Target, a type I restriction-modification DNA specificity domain-containing protein from Brachyspira aalborgi: MNKIPTKKSGFNPNWQIKTLNEVCDKISAGGDKPDDCSTEKTEENQIPIFSNGIKNKGLCGYTKTPTITKPALTISARGTIGFACMRYESFFSIVRLICVIPNEKLVVLEFLCYALQYIIPQGEGTSVPQLTIPNFKKIEIPNITIEEQEKIGGYLSSIDAEIDNLKKQKELIKEMKRGAMQKLLSGEVRLLE

Starting binder, a nanobody: QVQLVESGGGLVQAGGSLRLSCAASRRISDFYNVAWFRQAPGKEREFVAKIIISIDYTTYGDSVKGRFTISRDNAEYLVYLQMDSLKPEDTAVYYCAATERPTTLSSAPAFQYWGQGTQVTVSS

Structure prediction before any mutation:
Amino acid sequence: MNKIPTKKSGFNPNWQIKTLNEVCDKISAGGDKPDDCSTEKTEENQIPIFSNGIKNKGLCGYTKTPTITKPALTISARGTIGFACMRYESFFSIVRLICVIPNEKLVVLEFLCYALQYIIPQGEGTSVPQLTIPNFKKIEIPNITIEEQEKIGGYLSSIDAEIDNLKKQKELIKEMKRGAMQKLLSGEVRLLE
Amino acid sequence: QVQLVESGGGLVQAGGSLRLSCAASRRISDFYNVAWFRQAPGKEREFVAKIIISIDYTTYGDSVKGRFTISRDNAEYLVYLQMDSLKPEDTAVYYCAATERPTTLSSAPAFQYWGQGTQVTVSS
């Protein structure tokens, strides 16, 4: 198949479209893991290495020199195929991780990420089509104004920020519960009159 | 508590230059993005320039690209806006803004902290 299956019917049918190839400055695939890497951040190894997958958003080590030094998207081509992440840091990409640098005159990073999350099937193994660079470049997205893209990206990213805040609150409350269990069940704190 | 204080505004002739400063109450490296916005009388607040701190990645509004330069000092609490080849259309109150949330958005709602603004007036 020359084209990655998408949920094309999900976009407004009256919107004009452009391909990823038309709106991106660079679309590349990650290479081999560097020889001089470490599992932990060190004084010499400050640059995150990203691979495919959802776990820890693909973080799998650190190295000295980045392969991407601009705001970018990464899309998993292995493991959980189709998983898209926004990247706001310099990084090194490996294991055919698809890396996308948008043309800022044509497309907003956040809007592009959400549009791809909306239309690209996400899955593992043979349950979804392989994502190859030639086929990925042919994916079609809305060609709407930068102003509208900013508003859509802004609205969706604010919801993600709220979700992240709730996750942090949940972990804080779990810690409070653990501490209370320790104090109450040890008898350190008594709830008697 | 984050505070941002702009300075360096004033009156300048068309074709001239000004340098604005934004003093932050925290180290600039504590933010993901720092930006300048402006608002002319009767107009909406307009994006001017931003810098993604971790990678020193700069972005400019179309109306100022090639004329304005945003920069910062890693060892200090300052972000600058160098404004060259100034035009009467650049007359506005200029605001410094910052956010601790990662973003490439250039819209005002993306920014958590705002300064009080400094007036720039460009005469013909």
């Amino acid at each position: 198949m020359n084209k990655i299956p998408t949920k094309k019917s999900g976009f407004n049918p009256n919107w004009q479209i452009k391909t990823l190839n038309e709106v991106c400055d660079k679309i590349s695939a990650g290479g081999d893991k560097p020889d001089d890497c470490s599992t932990e951040k060190t004084e010499e190894n400050q640059i995150p290495i990203f691979s495919n997958g959802i776990k820890n958003k693909g973080l799998c080590g650190y190295t000295k020199t980045p392969t991407i030094t601009k705001p970018a998207l990464t899309i998993s081509a292995r493991g959980t195929i189709g998983f898209a992440c926004m990247r706001y840091e310099s990084f090194f990409s490996i294991v055919r991780l698809i890396c996308v640098i948008p043309n800022e005159k044509l497309v907003v990073l956040e809007f592009l990420c959400y549009a791809l999350q909306y239309i690209i099937p996400q899955g593992e193994g043979t349950s979804v089509p392989q994502l190859t660079i030639p086929n990925f470049k042919k994916i079609e997205i809305p060609n709407i104004t930068i102003e509208e893209q900013e508003k859509i990206g802004g609205y969706l990213s604010s919801i993600d920020a709220e979700i992240d805040n709730l996750k942090k609150q949940k972990e804080l409350i779990k810690e409070m519960k653990r501490g209370a269990m320790q104090k109450l069940l040890s008898g350190e704190v008594r709830l008697l009159e | 508590q984050v505070q941002l204080v702009e300075s360096g505004g004033g009156l300048v002739q068309a074709g001239g230059s000004l340098r604005l400063s934004c003093a932050a109450s925290r180290r600039i490296s504590d933010f993901y993005n720092v930006a300048w916005f402006r608002q002319a009388p009767g107009k909406e607040r307009e994006f001017v320039a931003k810098i993604i701190i971790s990678i020193d990645y700069t972005t400019y509004g179309d109306s100022v690209k090639g004329r304005f330069t945003i920069s910062r000092d890693n060892a200090e609490y300052l972000v600058y806006l160098q404004m060259d080849s100034l035009k009467p259309e650049d007359t506005a109150v200029y605001y410094c803004a910052a956010t601790e949330r990662p973003t490439t958005l250039s819209s005002a709602p993306a920014f958590q902290y705002w300064g009080q603004g400094t007036q720039v007036t460009v005469s013909s």

The nanobody's CDR2 lies against target loop residues K70, P71, Y88 to S90 and E104, while CDR3 reaches Y88 and the helical residues L109, E110, E150 and G153. Numbering is sequential along each chain, not by antibody convention. All structures and binding effects here are computed estimates awaiting experimental confirmation. Each mutant is built on the best design so far, the incumbent, and substitutions are always in the binder.

## Mutant 1

Y57→F, P102→V and T103→W alter a tyrosine that packs on target K70 and P71 and hydrogen-bonds to E104, a proline against Y88, and a threonine hydrogen-bonded to E110. Predicted binding drops sharply. No reliable complex emerges, so the substitutions cannot be judged separately.

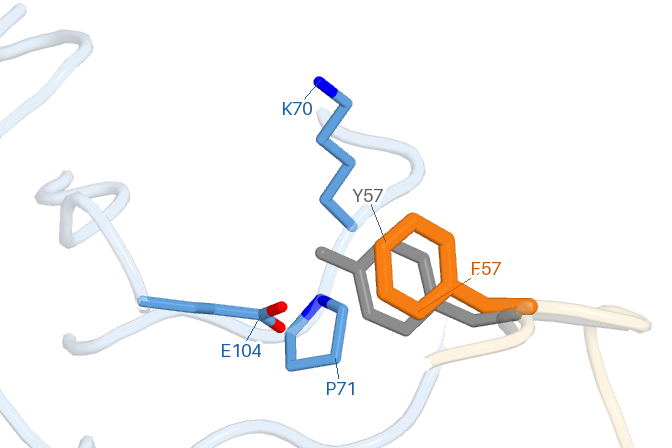
Y57→F on the earlier pose near target K70, P71 and E104, with old side chain gray, new orange and target blue. In every panel, a dashed line is a polar contact in that particular model; only those that persist from model to model count as bonds in the text.

## Mutant 2

I55→N replaces an isoleucine lying on target K70, P71, E89 and S90; S106→Y, a serine whose backbone bonds to E150. Affinity is estimated to be far below the incumbent's. Y106 adds packing on target I146 and E150, but N55 finds no lasting partner and binder Y57 leaves K70 and P71. Lost nonpolar packing in CDR2 probably outweighs the gain.

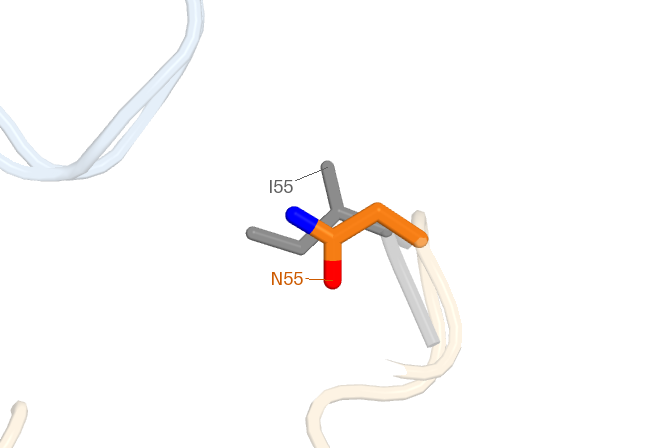
I55→N, with the old binder laid onto the new pose.

## Mutant 3

P102→R, T103→S and L105→F change CDR3 residues touching, respectively, target Y88, E110, and the E110/E150/G153 patch. The prediction points up, and this becomes the incumbent.

R102 keeps the Y88 packing and forms a salt bridge with target E89. F105 extends to V108 and G154, while S103 gives up the E110 hydrogen bond. Binder K50 and T59 also engage target E104. Glycines leave a helix face open for a flat ring, so both shape and charge may contribute.

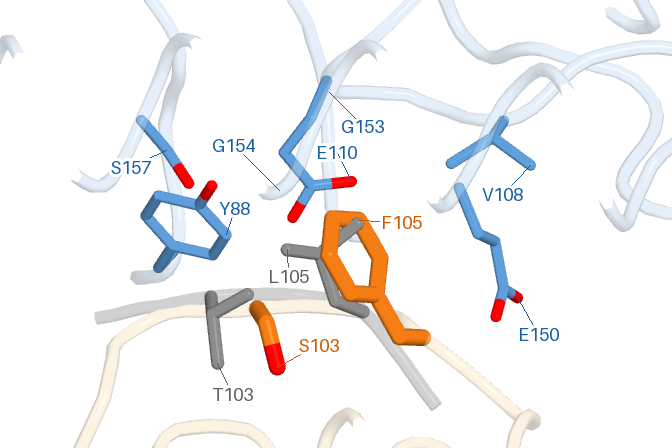
L105→F and T103→S with target Y88, V108, E110, E150, G153, G154 and S157.

## Mutant 4

S103→Y enlarges a residue grazing target Y88 and E110; S107→D replaces a serine hydrogen-bonded to E150. The modelled binder holds the target much less firmly. Y103 gains little, D107 puts negative charge beside E150, and binder K50 loses its salt bridge. Trading hydrogen bonds for repulsion is the likely cost.

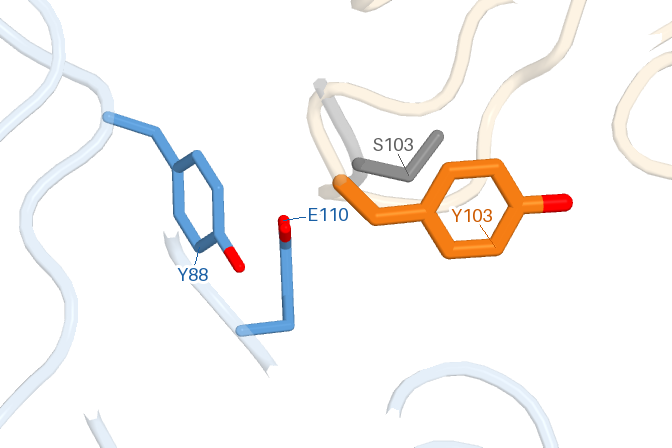
S103→Y beside target Y88 and E110.

## Mutant 5

I53→T and A110→T alter residues with no persistent target contact. The result is predicted to be a better binder and becomes the incumbent. T53 still touches nothing, and binder T110 only brushes target E150, so the contacts do not explain the gain.

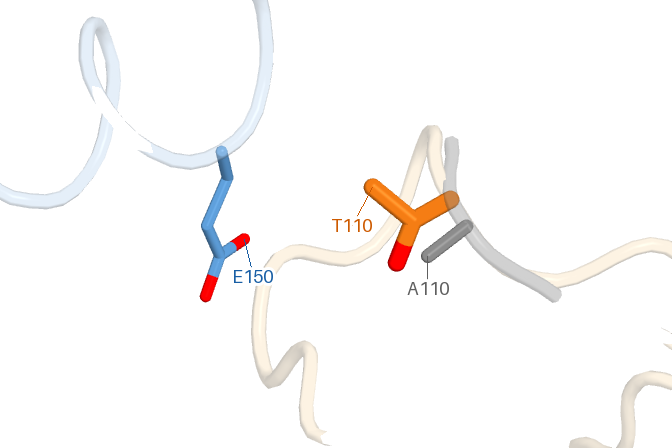
A110→T beside target E150.

## Mutant 6

Y57→H, F105→Y and S107→T change the ring on target K70 and P71, the ring over G153 and G154, and a hydrogen-bond partner of E150. The computed result is a large setback, with no dependable placement on the target. Both rings become more polar, which may suit their packing roles poorly.

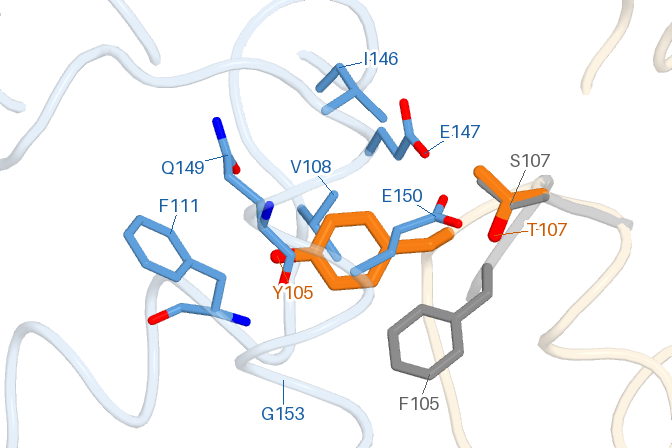
F105→Y and S107→T on the earlier pose, near target V108, E150 and G153.

## Mutant 7

Y57→F removes the hydroxyl from the ring on target K70 and P71; R102→K swaps the cation on Y88. Predicted binding falls steeply. Both new residues still pack, although binder I55 loses target T69 and binder T104 loses its packing on E110. These small shifts hardly explain so large a decline.

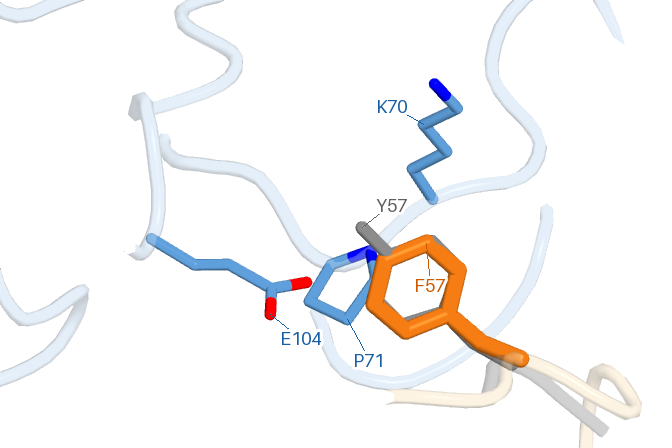
Y57→F with target K70, P71 and E104.

## Mutant 8

R101→Y replaces an arginine skimming target S158. T104→S trims a threonine that packs on P71, Y88, L109 and E110 and hydrogen-bonds to E110 through backbone and side chain. Estimated affinity is far lower than the incumbent's, and the binding mode is unresolved. Threonine's methyl may be needed to fill this niche, though Y101 could also be responsible.

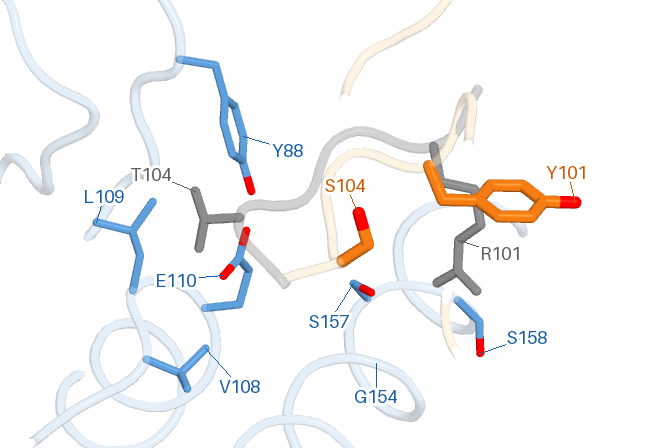
T104→S and R101→Y on the earlier pose, near target Y88, L109, E110 and S158.

## Mutant 9

Y57→M removes the ring on target K70 and P71, and T104→W replaces the threonine nestled against L109 and E110. The forecast points sharply down, without a credible complex. Tryptophan is probably too bulky here and lacks the hydroxyl that bonds to E110.

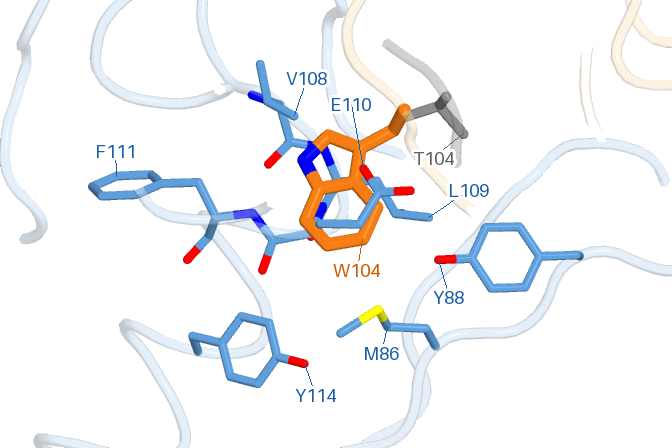
T104→W on the earlier pose, near target Y88, L109, E110 and F111.

## Mutant 10

S54→V, I55→N and R101→Q replace a serine bonded to target Y88's backbone, the isoleucine spanning T69 to P71, E89 and S90, and the arginine near S158. The binder is expected to grip less firmly. V54 packs on Y88 and E89, while N55 and Q101 bond to the backbones of Y88 and G154. These contacts apparently cannot repay the loss of isoleucine's broad packing.

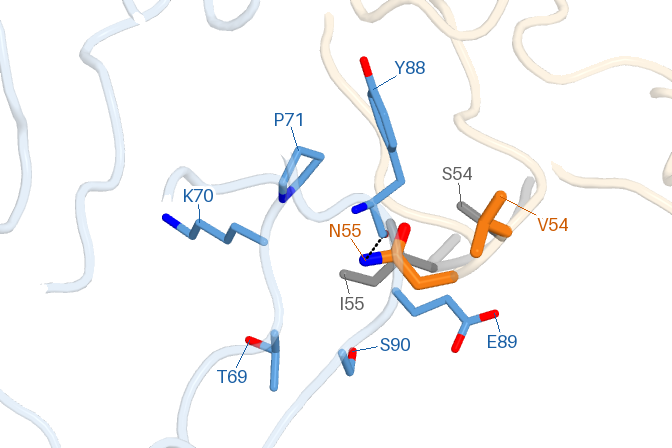
I55→N and S54→V with target T69, K70, P71, Y88, E89 and S90.

## Mutant 11

I52→H and I55→T make polar two isoleucines, one just reaching target P71 and the other covering it and its neighbours. The prediction is a much poorer binder, with an uncertain pose. The nonpolar proline ring plausibly prefers hydrocarbon partners.

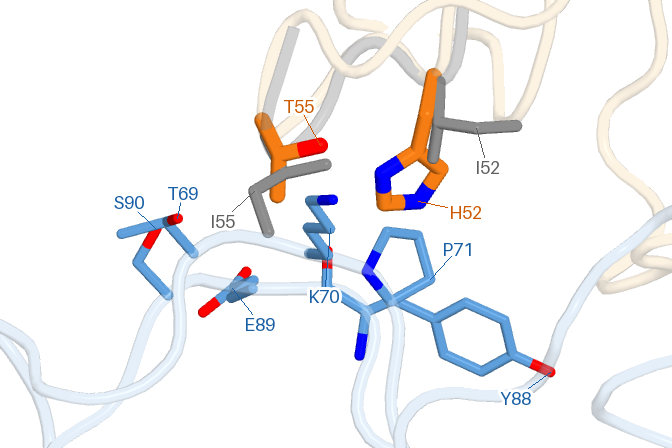
I55→T and I52→H on the earlier pose, near target K70, P71, E89 and S90.

## Mutant 12

S54→R, I55→T and S106→A alter the serine bonded to target Y88, the isoleucine over P71, and the serine whose backbone meets E150. This is a predicted setback. A106 keeps the backbone bond and R54 forms a salt bridge with E89. However, T55 no longer reaches S90, and binder R102 sits near the like-charged target K57. Thinner packing and repulsion may outweigh the new ion pair.

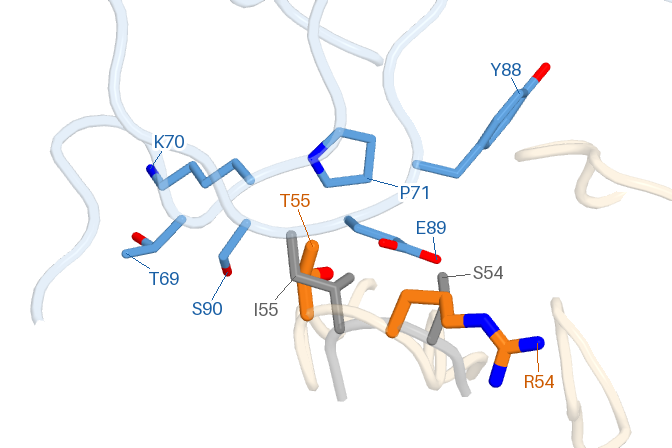
I55→T and S54→R with target K70, P71, Y88, E89 and S90.

## Mutant 13

S54→A, Y57→W and S106→A change residues contacting target Y88, K70/P71 and E150, respectively. Computed binding drops heavily. A54 loses the Y88 hydrogen bond, W57 gains no partners, and A106 retains its backbone bond. Binder I55, T59 and T104 each shed contacts, suggesting that the interface sits less snugly.

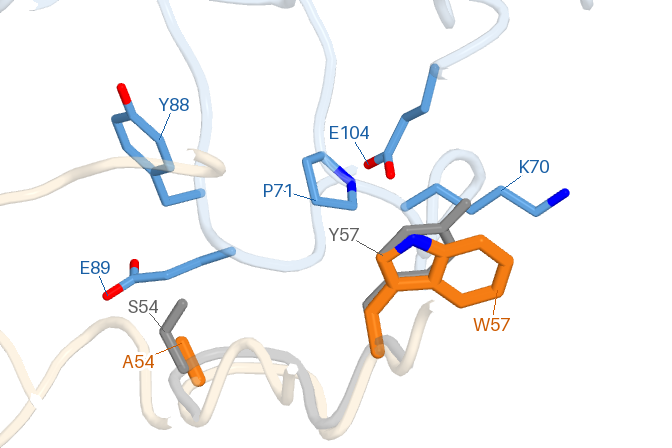
Y57→W and S54→A with target K70, P71, Y88, E89 and E104.

## Mutant 14

I55→M, S103→R and F105→Q replace the branched residue over target P71, the serine near Y88 and E110, and the ring over G153 and G154. Estimated affinity falls well below the incumbent's, and no trustworthy pose is found. Flexible chains may cover these patches poorly, but none is tested alone.

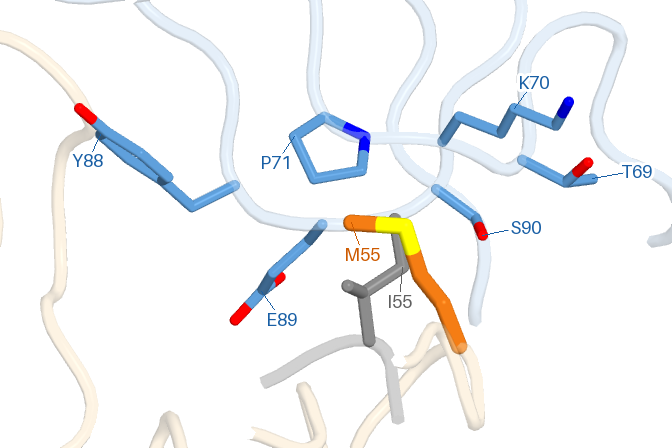
I55→M with target T69, K70, P71, Y88, E89 and S90.

## Mutant 15

S54→L and R102→N alter residues contacting target Y88, while F105→L restores the original leucine over G153. The prediction turns strongly downward, and the docking is unreliable. Undoing the arginine and phenylalanine from mutant 3 is a plausible cause, although L54 may contribute.

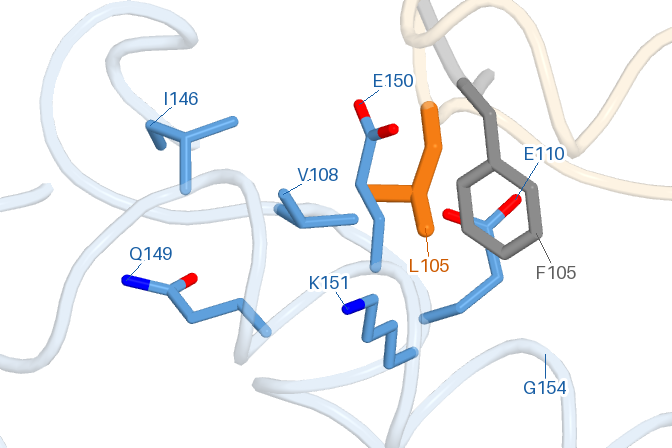
F105→L on the earlier pose, near target V108, E110, E150 and G154.

## Mutant 16

T53→I reverts a residue outside the interface, I55→L reshapes the side chain over target P71, and S106→R replaces the serine backbone-bonded to E150. The modelled binder holds the target more firmly and becomes the incumbent.

L55 keeps K70, P71, E89 and S90, though not T69, and I53 remains out of contact. R106 retains the backbone bond and adds a salt bridge to target E104. Binder S54 switches from Y88 to E89 and binder I52 settles on P71, while binder T59 loses its hydrogen bond and T104 its Y88 packing. The new ion pair, with nonpolar packing preserved, is a likely but unisolated source of the gain.

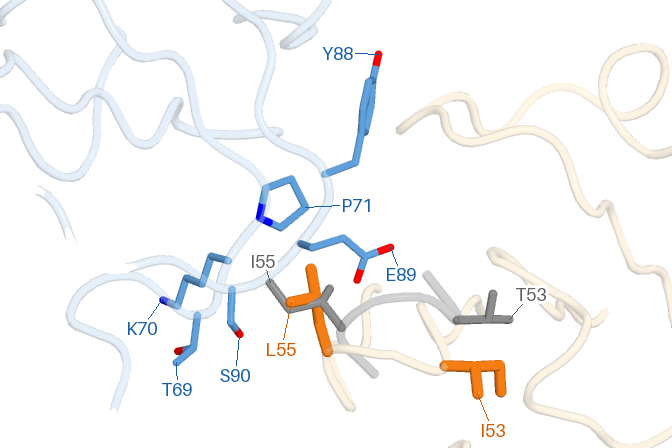
I55→L and T53→I with target T69, K70, P71, Y88, E89 and S90.

## What the target favors

Mutant 16 is the best design overall, predicted to bind far better than the start. It carries I55→L, P102→R, T103→S, L105→F, S106→R and A110→T.

Final sequence: QVQLVESGGGLVQAGGSLRLSCAASRRISDFYNVAWFRQAPGKEREFVAKIIISLDYTTYGDSVKGRFTISRDNAEYLVYLQMDSLKPEDTAVYYCAATERRSTFRSAPTFQYWGQGTQVTVSS

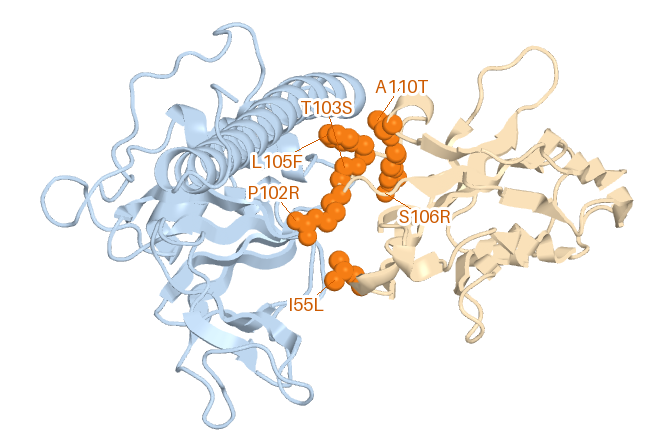
The final complex, target pale blue and binder pale orange, with side chains changed from the start as orange spheres.

The predictions favor a branched hydrocarbon at binder position 55 and tyrosine at 57, covering target K70 and P71. In CDR3 they favor threonine at 104 against target L109 and E110, phenylalanine at 105 over G153 and G154, and serine at 107 bonding to E150. Arginines at binder 102 and 106 complement target E89 and E104.

They disfavor polar residues at binder 55, replacements for Y57 or T104, bulky residues at 103, and negative charge beside target E150. Because every mutant combines substitutions, these preferences are inferences. Together they suggest that added salt bridges help when the nonpolar packing stays intact.